Researcher: The target is acyl carrier protein from Actinomycetes: MDQAFVDTLRPHLRYLTPEQELRPEDRLRDLGLNSMQAIDLVFDLEDNCGVTLPDDQLTDANFETAGSLWAAVESARSASLQDAR

The starting minibinder is: SLPAARQRHADFKGALTQLWYEALKVPTAAAKRLREALLDALREILRQLKGNATAEEMREARKRILRELRPYVEAVGDAEVRRMFEAIEREFGN

Predicted structure:
Amino acid sequence: MDQAFVDTLRPHLRYLTPEQELRPEDRLRDLGLNSMQAIDLVFDLEDNCGVTLPDDQLTDANFETAGSLWAAVESARSASLQDAR
Amino acid sequence: SLPAARQRHADFKGALTQLWYEALKVPTAAAKRLREALLDALREILRQLKGNATAEEMREARKRILRELRPYVEAVGDAEVRRMFEAIEREFGN
């Protein structure tokens, strides 16, 4: 997980302390992400990671862990590059 | 005042976010199109809130967004989606 992703995600995780490392297996809901904040997080990720997350990527599965959300961001970034050619 | 105008714009964003979640309950292509239009509107609102948009620019954006969303809401044809959209129009359409 790159630093831009981690730095974008940390402020949305109410229960993640500054001393804790964010790990791919960490469950986002357990760290305090709620559904109202998920849309705001999506837009922060788009701005800071340079992606667009379409409606079909905004799924419970993709928001389960930091790792699954990172994979969705990586997929959207790769799809963007493929479409540009 | 500008802080009050920004709060009203943030409240509008929250209302459209709730409509997005309501539209998620409708498993049709029309509801998917409405949700995508809502995401575009939310992106615009958020960029205005992060930037230097004036109160007038935010008010004009709210009116335009509602006008543009209305045909999407009508295409969905779901009673609760329509009820929520109409409430948003009454609250934020001025």

Modeller: The structures and binding effects are all computed, not measured, and may be mistaken.

Researcher: Binder Tyr21 rests against target Ser35 and Ile39 and hydrogen-bonds to the Ser35 backbone. What's the binding verdict on p.Tyr21His?

Modeller: Indifferent: no real change is predicted. Histidine keeps both Ser35 interactions but loses Ile39, so a smaller ring seems adequate. The starting design remains the template, the best so far, on which each step builds.

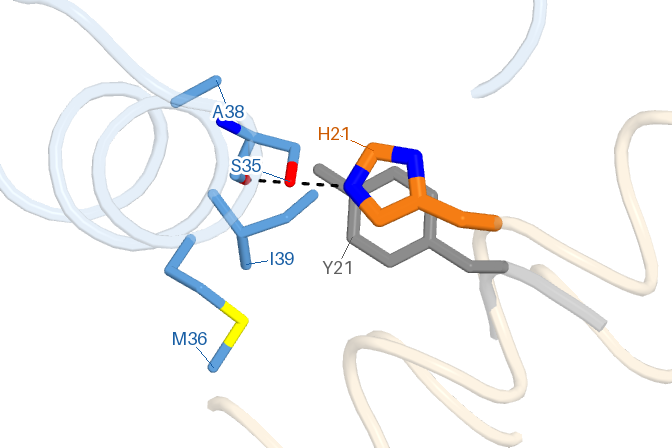
Binder mutation p.Tyr21His near target Ser35 and Ile39, with the old side chain gray, the new one orange and target residues blue. Here and below, any dashes link polar atoms that lie close in one sampled model; only those that persist from model to model count as bonds in the text.

Researcher: Binder Trp20 contacts target Ile39 and Leu58 and hydrogen-bonds to Asp55, while binder Leu24 has no stable partner. Do you estimate that p.Trp20Tyr with p.Leu24Lys strengthens, weakens or preserves binding?

Modeller: Strengthens it greatly, by this prediction, and both mutations enter the template. Tyrosine retains target Ile39 and the Asp55 bond, while lysine hydrogen-bonds to the backbone of Leu58 in a target loop. That added anchor may explain the gain, though neither mutation is tested alone.

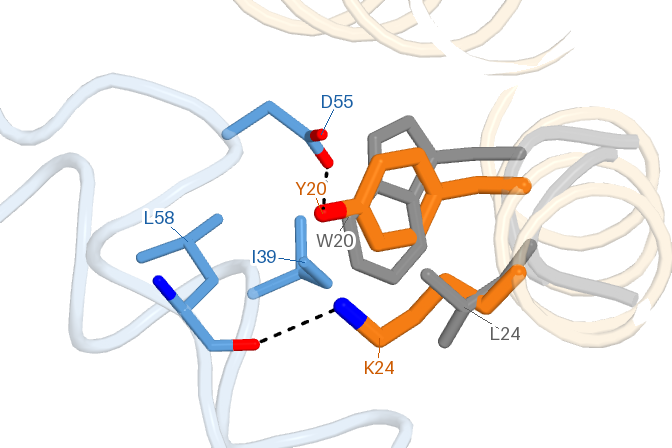
Mutations p.Trp20Tyr and p.Leu24Lys near target Ile39, Asp55 and Leu58.

Researcher: Binder Gly14 grazes target Met36, and binder Leu39 contacts target Phe43, Asp55 and Leu58. Binder Arg43 lies against target Phe43, salt-bridges Glu46 and hydrogen-bonds to the Leu53 backbone. Do p.Gly14Leu, p.Leu39His and p.Arg43Tyr improve binding?

Modeller: No, predicted binding is much worse. Leucine meets target Met36, histidine keeps only Phe43, and tyrosine touches Phe43 and bonds to Asp47. These contacts probably cannot replace the salt bridge and the packing against the target loop.

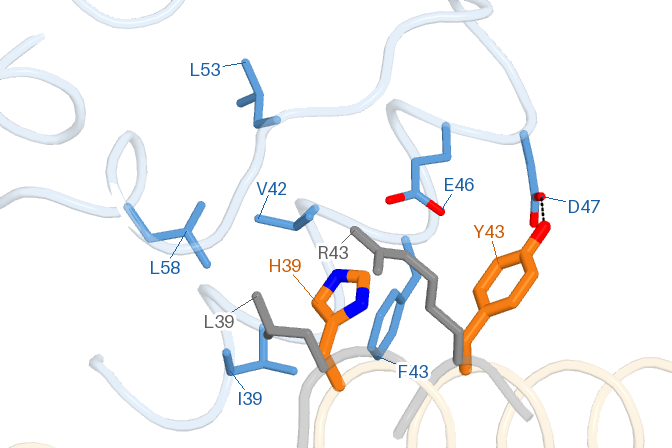
Mutations p.Leu39His and p.Arg43Tyr near target Phe43, Glu46, Asp47 and Leu58.

Researcher: Binder Tyr20 and Tyr21 both touch target Ile39, and bond to target Asp55 and Ser35 respectively. Characterise the outcome of p.Tyr20Arg with p.Tyr21Arg.

Modeller: Severely impaired binding is predicted. The resulting pose is too uncertain to assign contacts. Replacing two rings with flexible, charged chains plausibly removes hydrophobic cover from target Ile39.

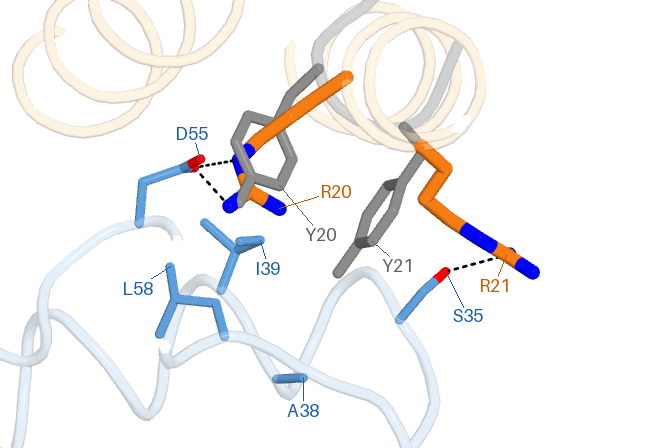
Mutations p.Tyr20Arg and p.Tyr21Arg near target Ser35, Ile39 and Asp55.

Researcher: Binder Gln18 leans on target Met36, binder Tyr21 holds target Ser35 and Ile39, and binder Arg82, in helix 4, has no lasting target contact. What's the verdict on p.Gln18Arg, p.Tyr21Phe and p.Arg82Leu?

Modeller: Favorable: stronger predicted binding, so all three join the template. Phenylalanine keeps the packing without the hydrogen bond, suggesting the hydroxyl is dispensable. The new arginine only brushes target Met36, leucine stays off the interface, and binder Arg43 loses its backbone bond. These contacts don't explain the gain.

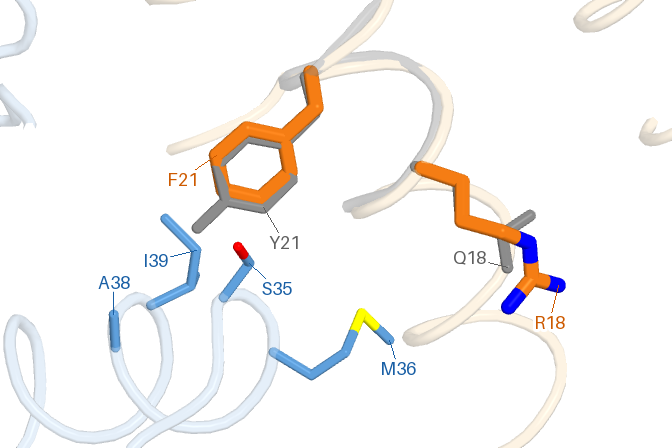
Mutations p.Tyr21Phe and p.Gln18Arg near target Ser35, Met36 and Ile39.

Researcher: Binder Leu42 and Arg43 both touch target Phe43, and the arginine pairs with target Glu46. What's your estimate for p.Leu42Ile with p.Arg43Met?

Modeller: Binding weakens, by this prediction. Both replacements still touch target Phe43, and isoleucine adds Ile39. Uncharged methionine cannot form the salt bridge, a likely cost, though isoleucine's shape may also matter.

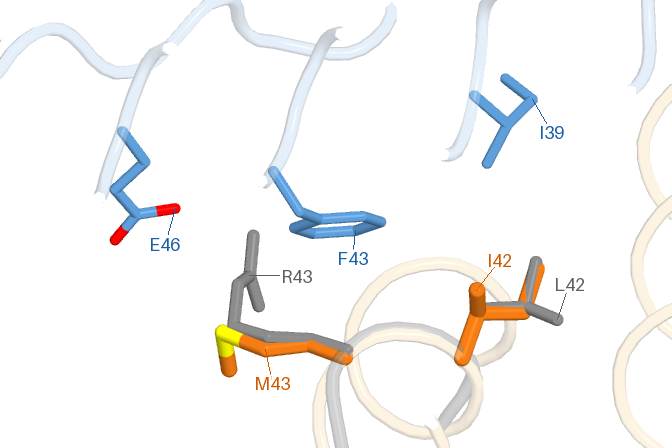
Mutations p.Leu42Ile and p.Arg43Met near target Ile39, Phe43 and Glu46.

Researcher: Binder Arg18 skims target Met36, binder Lys24 bonds to the target Leu58 backbone, and binder Pro71 has no regular target partner. Do p.Arg18Phe, p.Lys24Leu and p.Pro71Lys improve binding?

Modeller: No, modelled binding is far worse. Phenylalanine settles against target Met36, but leucine hardly reaches Leu58, and binder Lys71 gains no steady contact. Losing the hydrogen bond to the loop is a plausible cause.

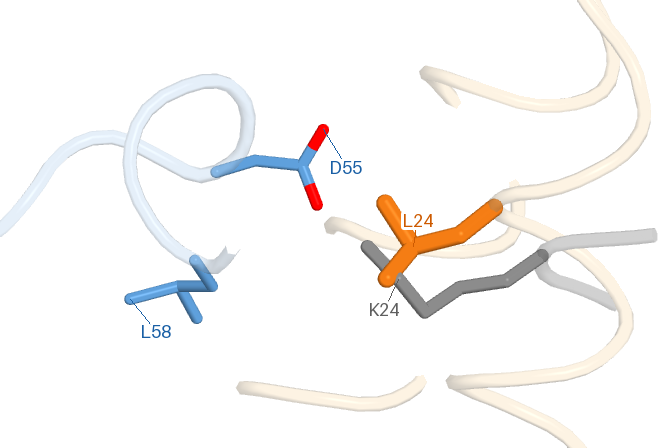
Mutation p.Lys24Leu near target Asp55 and Leu58.

Researcher: Binder Tyr20 engages target Ile39 and Asp55, while binder Arg47 salt-bridges target Glu46 and Asp47. Characterise p.Tyr20Gln with p.Arg47Tyr.

Modeller: Greatly impaired binding is expected. Glutamine only grazes target Asp55, and the new tyrosine finds no stable partner. The design probably suffers from losing ring packing on helix 1 and charge pairing on helix 2 together.

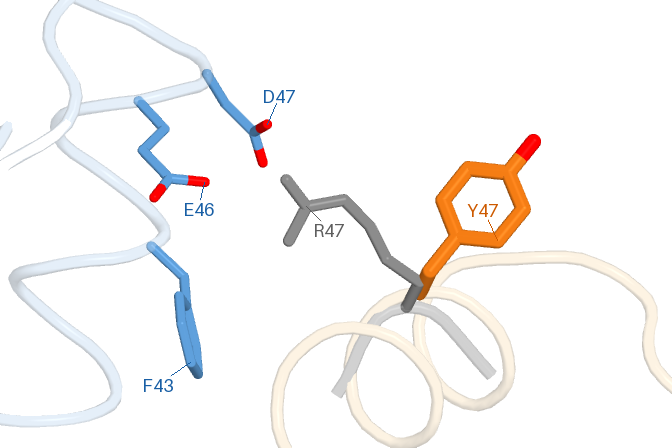
Mutation p.Arg47Tyr near target Phe43, Glu46 and Asp47.

Researcher: Binder Lys13 salt-bridges target Asp40, and binder Leu42 sits against target Phe43. What's the verdict on p.Lys13His with p.Leu42Asn?

Modeller: Unfavorable: much weaker predicted binding. Histidine hydrogen-bonds to target Asp40, and both replacements touch Phe43. A mostly neutral histidine is probably a poorer partner for the acid, and polar asparagine a poorer neighbour for the ring.

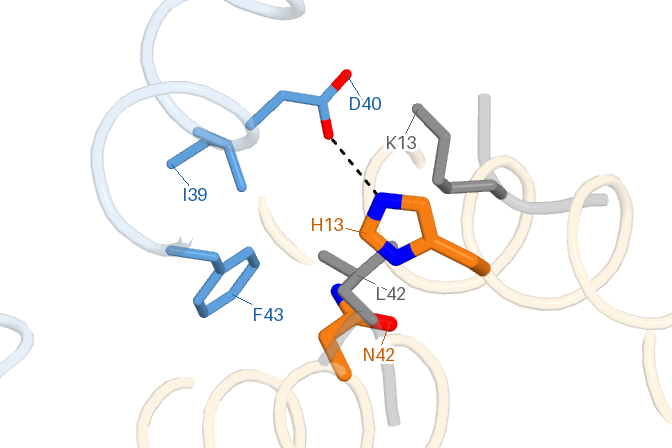
Mutations p.Lys13His and p.Leu42Asn near target Asp40 and Phe43.

Researcher: Binder Lys24 bonds to target Leu58, binder Leu46 contacts target Phe43, and binder Lys50 pairs with target Asp44. Would p.Lys24Gly, p.Leu46His and p.Lys50Asn strengthen, weaken or preserve binding?

Modeller: Weaken it sharply, by this prediction. Histidine keeps target Phe43 and bonds to Asp44, but glycine loses the loop and asparagine scarcely reaches Asp44 or Asp47. Binder Lys32 also loses its salt bridge to target Asp55. The missing lysine interactions likely outweigh the new bond.

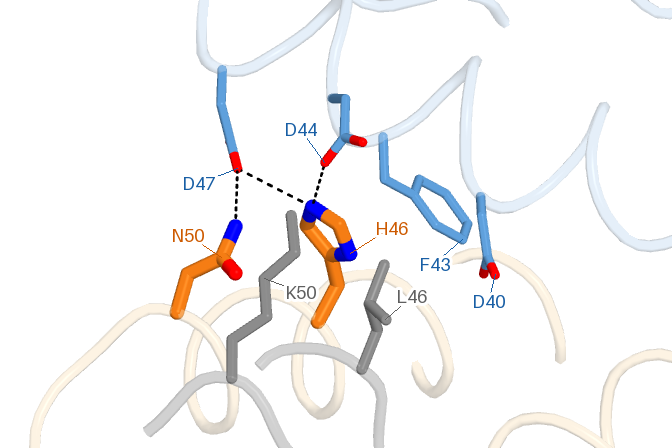
Mutations p.Leu46His and p.Lys50Asn near target Phe43, Asp44 and Asp47.

Researcher: Binder Gly14 and Glu36 lightly touch target Met36 and Asp55 respectively, and binder Arg43 engages target Phe43 and Glu46. Do p.Gly14Leu, p.Glu36His and p.Arg43Asn improve binding?

Modeller: No, computed binding is much worse. Leucine and histidine make fuller contact with those partners, but asparagine retains only target Phe43. The salt bridge to target Glu46 disappears, as does binder Lys32's to target Asp55, which may account for the decline.

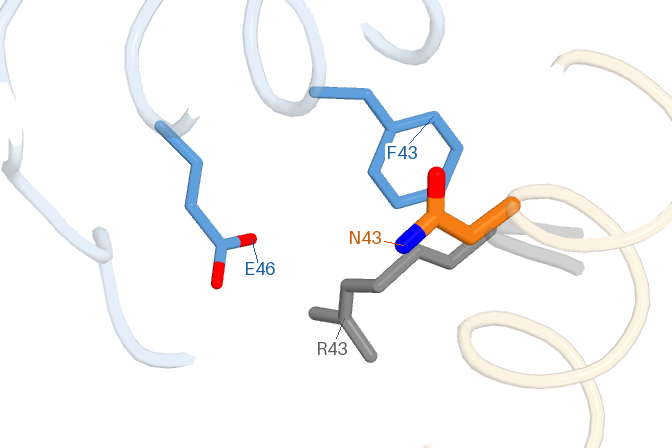
Mutation p.Arg43Asn near target Phe43 and Glu46.

Researcher: Binder Leu46 touches just target Phe43. Characterise the outcome of p.Leu46Tyr.

Modeller: Improved binding is predicted, and the mutation enters the template. Tyrosine spreads across target Asp40, Phe43 and Asp44 and hydrogen-bonds to Asp44. As the only mutation, it earns the credit. A ring with a polar tip seems well suited to a helix face where acids surround an aromatic residue.

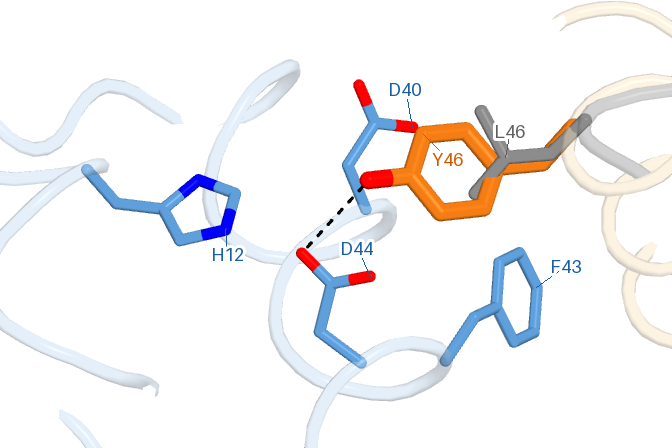
Mutation p.Leu46Tyr near target Asp40, Phe43 and Asp44.

Researcher: Binder Leu39 now rests on target Asp55 and Leu58, while binder Lys50 salt-bridges target Asp44 and Asp47. What's the verdict on p.Leu39Arg with p.Lys50Tyr?

Modeller: Unfavorable: far weaker binding is expected. Arginine turns to target Phe43, Glu46 and the Leu53 backbone, while tyrosine makes no lasting contact. Binder Arg47 loses target Glu46, so the new arginine's salt bridge there may merely displace an existing one, leaving the lysine's loss uncompensated.

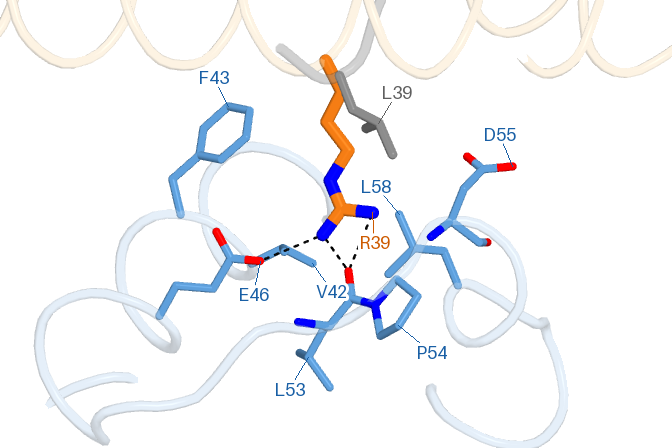
Mutation p.Leu39Arg near target Phe43, Glu46, Leu53 and Leu58.

Researcher: Binder Phe21 covers target Ser35 and Ile39. What's your best estimate for p.Phe21Arg?

Modeller: Binding weakens, by this prediction. Arginine only skims target Ser35 and Met36. Histidine, tyrosine and phenylalanine all sit firmly against target Ser35, so this position appears to prefer a ring.

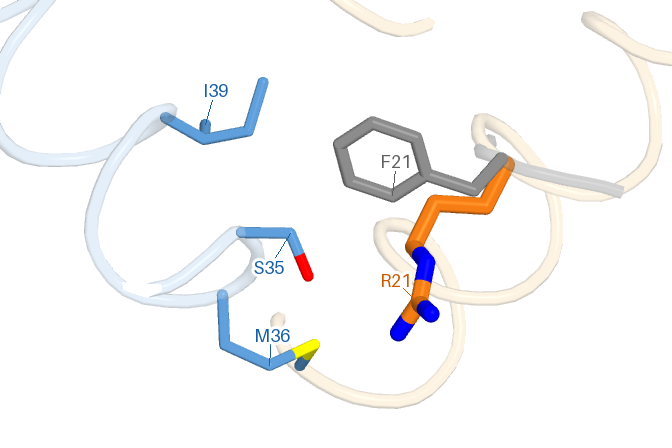
Mutation p.Phe21Arg near target Ser35, Met36 and Ile39.

Researcher: Binder Leu42 and Arg43 still meet target Phe43, with the arginine also lying along and salt-bridging target Glu46. Does p.Leu42Val with p.Arg43Met improve binding?

Modeller: No, predicted binding is worse. Both keep target Phe43, and binder Thr17 and Leu39 gain contact with target Ile39. Again, extra packing seems not to repay the lost salt bridge, though the smaller valine could contribute.

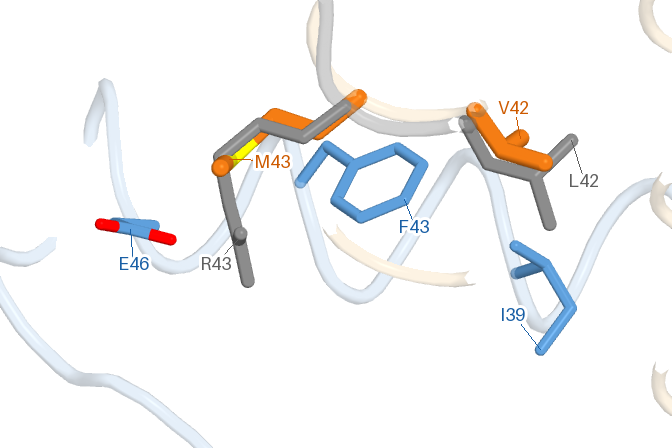
Mutations p.Arg43Met and p.Leu42Val near target Ile39, Phe43 and Glu46.

Researcher: Binder Leu39 lies against target Asp55 and Leu58. Characterise p.Leu39Glu.

Modeller: Impaired binding is predicted. Glutamate touches target Phe43 but brings its negative charge close to target Glu46 and Asp55, making repulsion the likely reason.

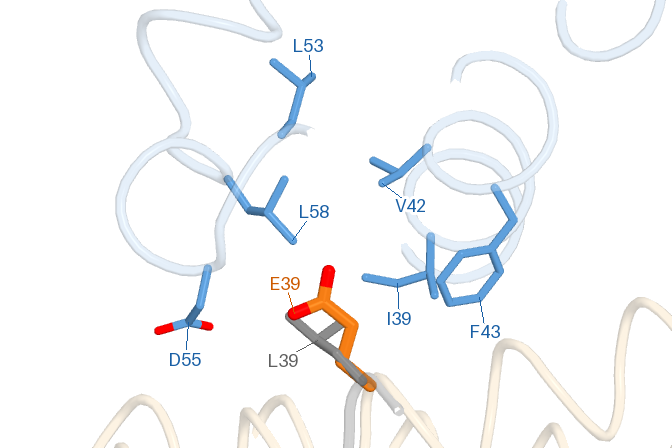
Mutation p.Leu39Glu near target Phe43, Asp55 and Leu58.

Researcher: From those same leucine contacts, target Asp55 and Leu58, what's the verdict on p.Leu39Ile?

Modeller: Indifferent: no real change in modelled binding, so the template keeps leucine. Isoleucine trades those partners for target Phe43, suggesting that hydrophobic character matters more here than exact shape.

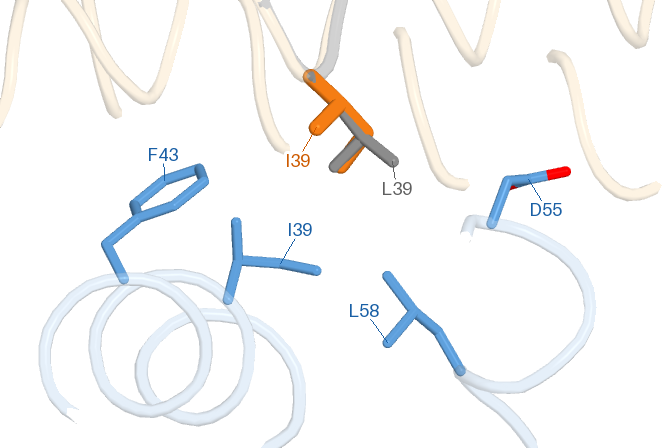
Mutation p.Leu39Ile near target Phe43, Asp55 and Leu58.

Researcher: Which design ranks best overall?

Modeller: The template carrying p.Gln18Arg, p.Trp20Tyr, p.Tyr21Phe, p.Leu24Lys, p.Leu46Tyr and p.Arg82Leu. It is predicted to bind far better than the start, with a confidently modelled interface.

Its sequence is: SLPAARQRHADFKGALTRLYFEAKKVPTAAAKRLREALLDALREIYRQLKGNATAEEMREARKRILRELRPYVEAVGDAEVLRMFEAIEREFGN

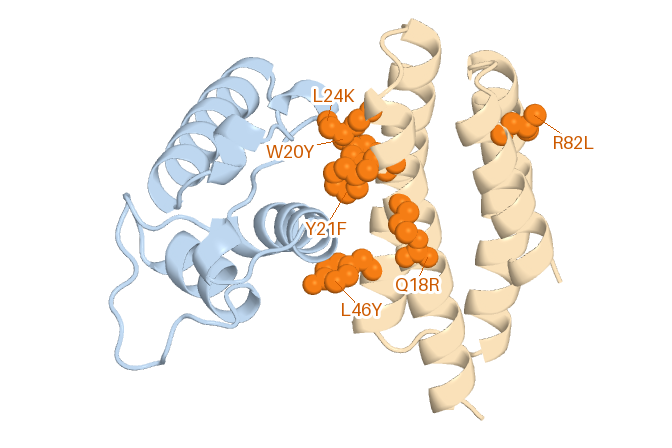
The final complex, with the target pale blue, the binder pale orange and side chains that differ from the start as orange spheres.

Researcher: What does this target want from a binder?

Modeller: The predictions favor hydrophobic cover for target Ile39, Phe43 and Leu58, bordered by positive charges that meet the target's acids.

On binder helix 1, that means Lys13 for target Asp40, rings at 20 and 21 around target Ile39, and Lys24 reaching the target loop's backbone. On helix 2, they favor leucine or isoleucine at 39, leucine at 42, and tyrosine at 46 to span target Phe43 and Asp44. Binder Lys32 and Arg35 pair with target Asp55, while binder Arg43, Arg47 and Lys50 serve the patch formed by target Asp44, Glu46 and Asp47.

They disfavor glutamate at binder position 39 and arginine at 21. They also discourage trading the binder's salt-bridging residues for neutral ones, even where packing increases, although that evidence comes from combined mutations.